The target is an anti-anti-sigma factor from Georgenia: MAAHSQLPQPAAGTVTLHVSPDRVRLILRGELDMLMKTELLDAVHEVVLHDVPVEVDVRDVTFMDSSVLAALSRLIQVSKERPVFISPPPVVRFLLDVTRIGELVDIVGTDGEPLEPSTAEQGSTGLPVREHAPGD

The starting design is a 91-residue minibinder: SDADLRLPVIIEIDEIQEKYYDDDQKAIEKGIELVKKYKEKYGDNKKVMKDIYDVFLKLYYAFFMRYHGDEKKTIELVDELEKGLLEILNN

The site on the target combines nonpolar residues, including L69, A70, I76, V98, I101 and L104, with charged ones such as K37, R74, R100 and E103. The binder meets it mainly through helices 1 and 3. All structures and outcomes here are computed predictions rather than measurements. Each design is built on and compared with the baseline, the best design so far.

## Design 1

Q: If we introduce D to Q at position 51, should we expect the binder to improve?

A: No, expect no meaningful difference. On helix 3, D51 forms a salt bridge with target R100, while neutral Q51 finds no lasting partner. The bridge seems to add little, and the baseline stays.

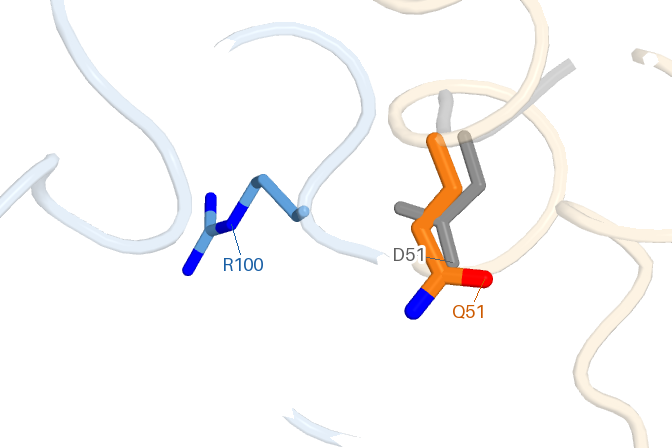
D to Q at position 51, with the old side chain gray, the new one orange and target R100 blue. The close-ups each come from a single predicted structure, whose polar contacts are dashed; a bond that most other predictions lack is treated as absent in the text.

## Design 2

Q: Does D to K at position 79 give better affinity than the baseline has?

A: No, predicted affinity is about equal. The binder shifts, but neither side chain at this helix 4 position keeps contact with the target, which may be why reversing the charge matters little. D79 stays.

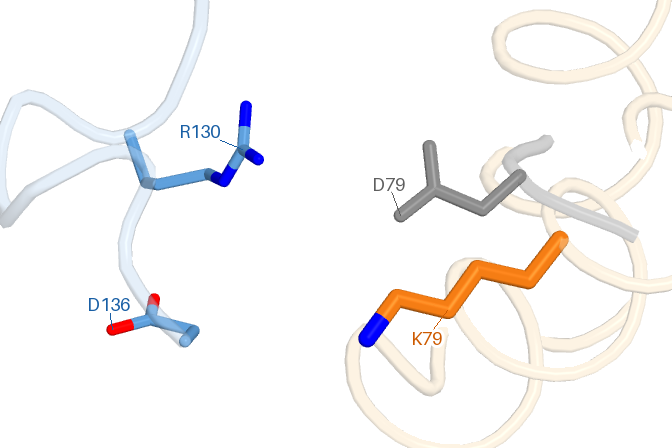
D to K at position 79, with target R130 and D136.

## Design 3

Q: Does Q to F at position 17 make the binder less effective?

A: No, it is predicted to be about equally effective. Q17, on helix 1, only grazes target S66, and F17 makes no lasting contact. The binder repositions and its own F63 meets target S66, with no net benefit. Q17 stays.

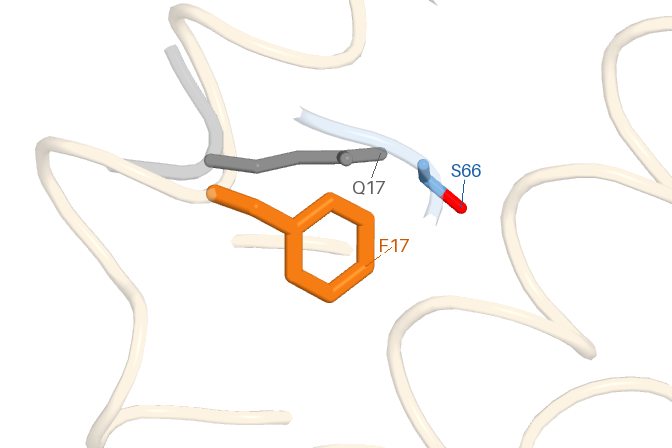
Q to F at position 17, with target S66.

## Design 4

Q: With I to Y at position 11 and Y to F at position 53, should we expect improvement?

A: No, expect a steep decline. In the baseline, I11 on helix 1 rests against target S73 and R74, while Y53 on helix 3 has no regular target partner. The variant cannot be placed reliably. A bulky ring at 11 may crowd the interface, but neither change is tested alone. Both are dropped.

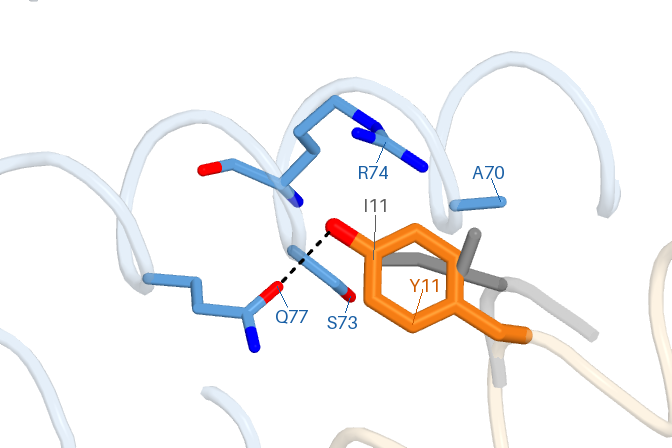
I to Y at position 11, with target A70, S73, R74 and Q77.

## Design 5

Q: Does V to I at position 55 give better affinity than the baseline has?

A: Yes, predicted affinity is far better. V55, on helix 3, hardly reaches target T99, whereas I55 settles against it. Isoleucine keeps valine's branching and adds one carbon, probably filling a small gap. This becomes the baseline.

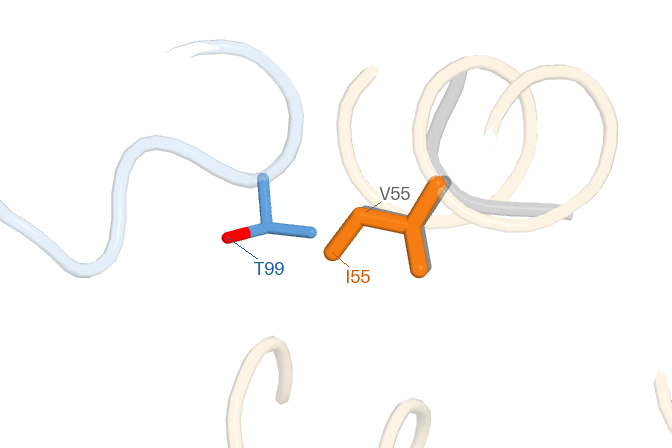
V to I at position 55, with target T99.

## Design 6

Q: Do R to Y at position 6 and K to T at position 58 make the binder less effective?

A: No, it is predicted to be far more effective. On helix 1, Y6 still lies against target R100. It gives up arginine's hydrogen bond to that residue's backbone and salt bridge to target E103, but also removes a positive charge beside positive R100. On helix 3, T58 keeps lysine's contact with target V98 and adds F94.

The binder shifts, its S1 hydrogen-bonding to target E103 and its A3 meeting target R100 and E103, while its L7 leaves target I101. Less repulsion and closer packing may both help, though their effects cannot be separated. Both changes join the baseline.

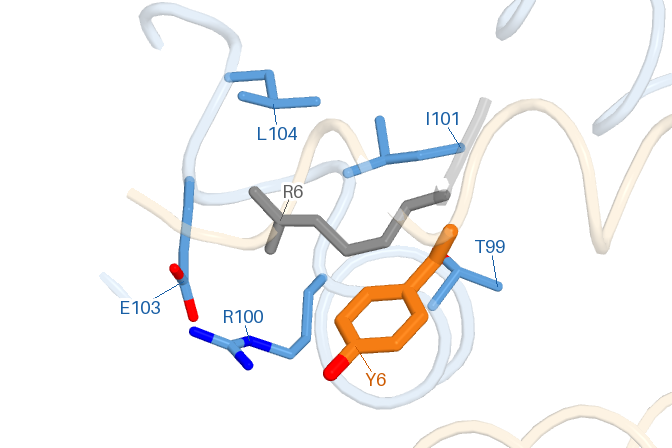
R to Y at position 6, with target R100, I101 and E103.

## Design 7

Q: If we introduce D to Y at position 51, should the binder improve?

A: No, expect much the same binding. Y51 trades the salt bridge with target R100 for packing against it. Binder D2 now pairs with that arginine, and binder K47 no longer sits close to it. These exchanges may cancel out, and D51 stays.

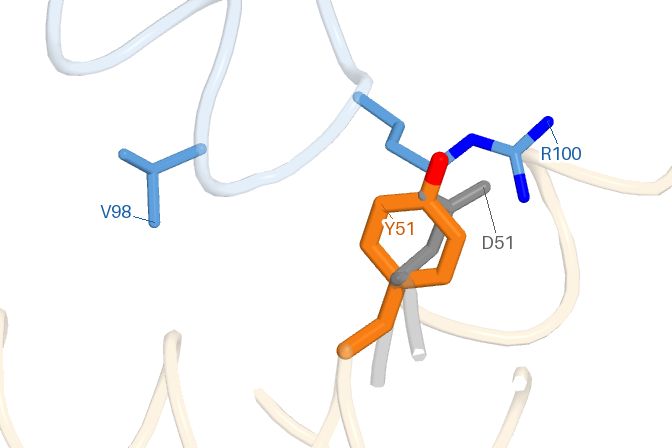
D to Y at position 51, with target V98 and R100.

## Design 8

Q: Do I to Y at position 10 and E to M at position 18 raise affinity?

A: No, predicted affinity is poorer. On helix 1, I10 touches target L69, A70, T99 and I101. Y10 loses A70 but hydrogen-bonds to the T99 backbone. Farther along, uncharged M18 keeps target M34 and loses the salt bridge to K37. The binder shifts, and its D14 loses hydrogen bonds to target S66 and S67. Either change could be responsible, and neither is kept.

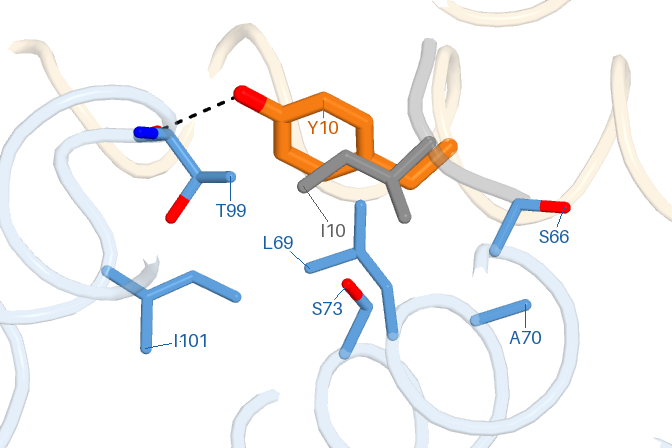
I to Y at position 10, with target L69, A70, T99 and I101.

## Design 9

Q: Do I to S at position 10 and I to E at position 11 make the binder less effective?

A: Yes, it is predicted to be far less effective. The two isoleucines cover target L69, A70, S73, R74, T99 and I101. With a small polar residue and a charged one instead, no dependable binding arrangement emerges, plausibly because nonpolar packing is lost. Both isoleucines stay.

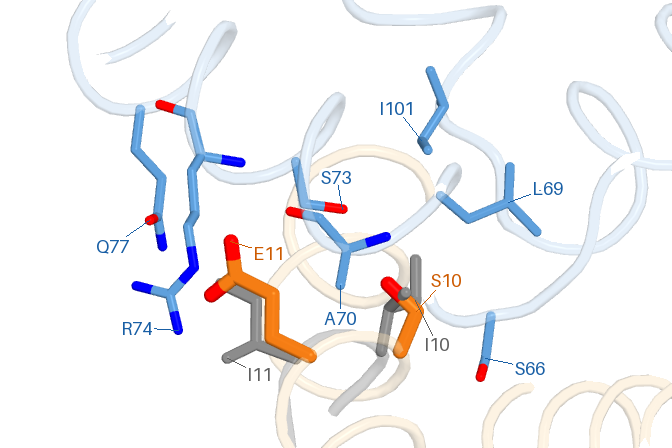
I to S at position 10 and I to E at position 11, overlaid on the baseline's pose, with target L69, A70, S73 and R74.

## Design 10

Q: With L to N at position 59 and R to K at position 66, should we expect improvement?

A: No, expect a large decline. On helix 3, N59 only brushes target S66 and L69, as L59 does. Binder R66 bridges to target E31 and D33 and leans on F63, while K66 pairs with target D65 instead. The binder moves, loosening helix 1's contacts with target S66 and A70. The cost cannot be assigned to either change, and both are dropped.

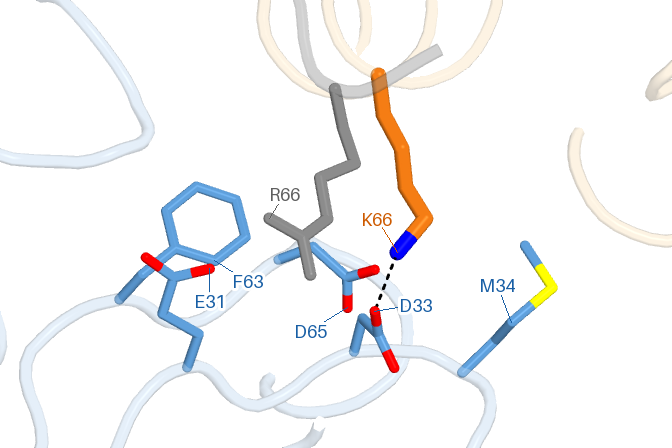
R to K at position 66, with target E31, D33, F63 and D65.

## Design 11

Q: Does L to N at position 7 give better affinity than the baseline has?

A: No, predicted affinity is far poorer. L7, on helix 1, nestles among target S73, I76, Q77 and L104. N7 retains only S73, and the binder shifts. A polar amide appears ill suited to this largely nonpolar patch, and L7 stays.

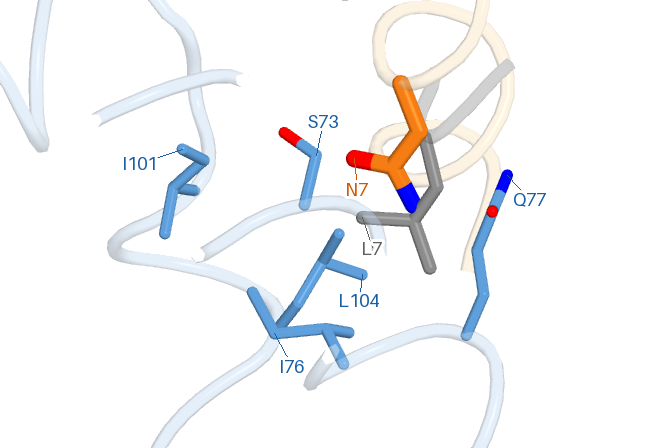
L to N at position 7, with target S73, I76, Q77 and L104.

## Design 12

Q: Does I to F at position 10 make the binder less effective?

A: Yes, modelled binding is far weaker. F10 keeps target L69, T99 and I101 but loses A70, and closer contact between binder L59 and target L69 does not compensate. Both side chains are nonpolar, so shape is the likely issue. I10 stays.

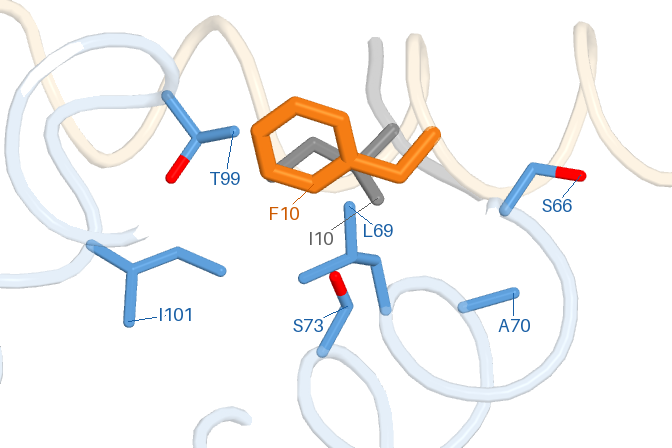
I to F at position 10, with target L69, A70, T99 and I101.

## Design 13

Q: If we introduce A to Q at position 3 and I to L at position 10, should the binder improve?

A: No, expect a decline. Early in helix 1, Q3 keeps target L104 but loses R100 and E103. L10 keeps target T99 and I101 but loses L69 and A70, and the binder shifts. Leucine's different branching may fit less well, though Q3 could also be responsible. Neither is kept.

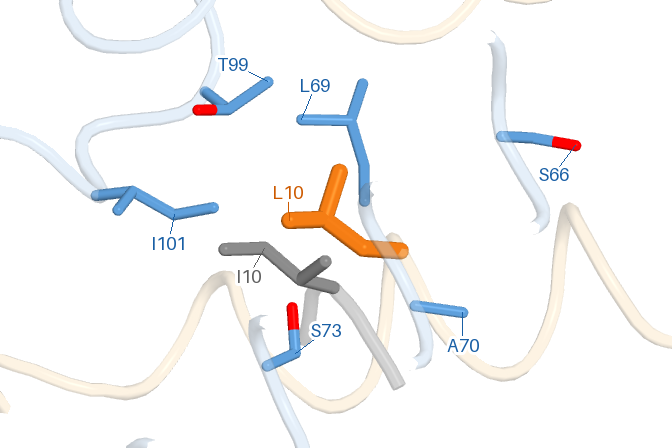
I to L at position 10, with target L69, A70, T99 and I101.

## Design 14

Q: Does V to I at position 78 raise affinity?

A: No, computed affinity is about equal. Neither residue at this helix 4 position consistently reaches the target. New contacts elsewhere, including binder K50 and Y53 against target P134, bring no evident gain. V78 stays.

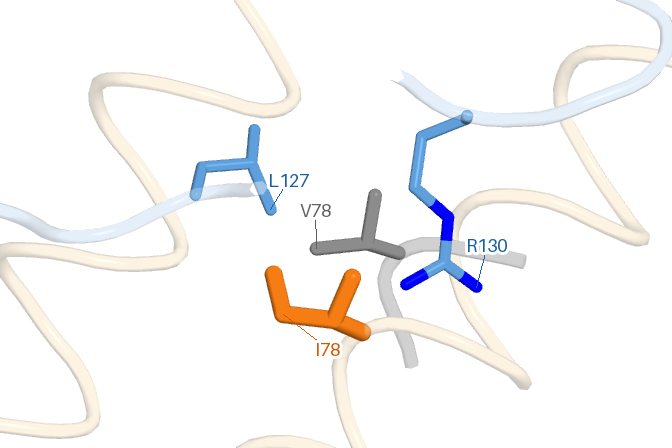
V to I at position 78, with target L127 and R130.

## Design 15

Q: Does R to N at position 66 make the binder less effective?

A: No, it is expected to bind about as well. N66 keeps contact with target F63 and replaces the salt bridges to E31 and D33 with a hydrogen bond to D33 as the binder shifts. Positive charge seems unnecessary here, but the baseline keeps R66.

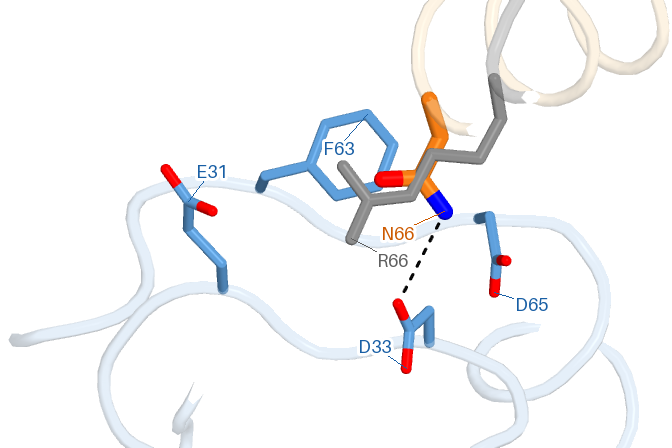
R to N at position 66, with target E31, D33, F63 and D65.

## Design 16

Q: If we introduce A to I at position 62, should we expect improvement?

A: Yes, improvement is expected. A62, on helix 3, has no lasting target contact, while I62 reaches target F63, D65, L95 and L127. The larger side chain probably fills a mostly nonpolar space. Binder K50 and Y53 also gain contact with the target loop around A133. This becomes the baseline.

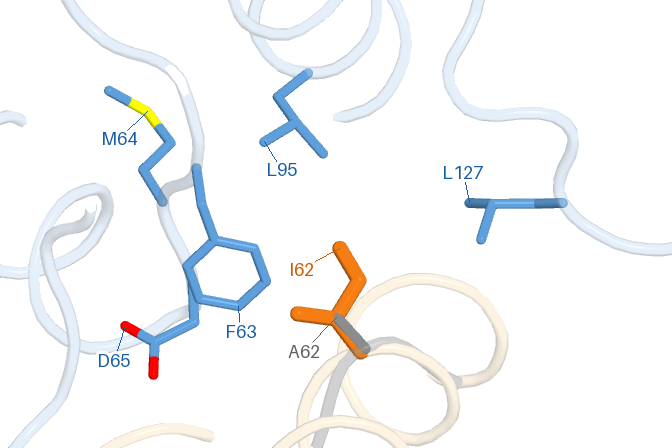
A to I at position 62, with target F63, D65, L95 and L127.

## What this target wants

The best design carries R to Y at position 6, V to I at position 55, K to T at position 58 and A to I at position 62. It is predicted to bind far better than the start.

Its sequence is: SDADLYLPVIIEIDEIQEKYYDDDQKAIEKGIELVKKYKEKYGDNKKVMKDIYDIFLTLYYIFFMRYHGDEKKTIELVDELEKGLLEILNN

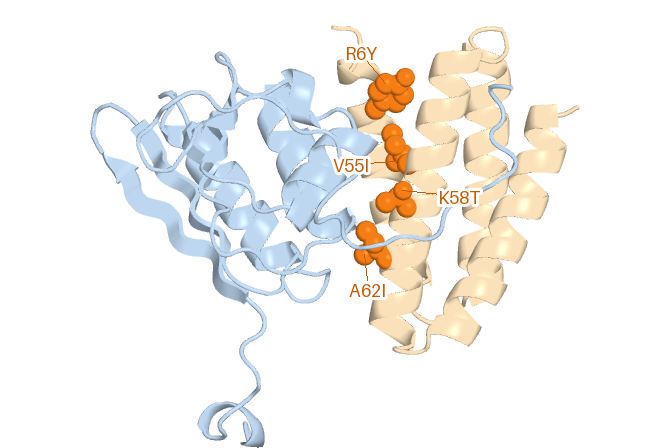
The final complex, with the target pale blue, the binder pale orange and side chains that differ from the start as orange spheres.

The predictions favor a nonpolar ridge of L7, I10 and I11 on binder helix 1. They argue against asparagine at 7 and phenylalanine at 10, and every paired change involving 10 or 11 also fares worse. Beside the ridge, binder D14, E15 and E18 complement target K37 and R74, though none is tested alone.

On helix 3, the predictions favor isoleucine at 55 and 62, where smaller residues fall short of the target. They also favor Y6 and T58 together over two long, positive side chains, and disfavor N59 combined with K66. Positions 17, 51, 78 and 79 tolerate the changes tried, and 66 accepts asparagine. Overall, predicted binding depends more on well-fitted nonpolar side chains than on any salt bridge tested through a single change.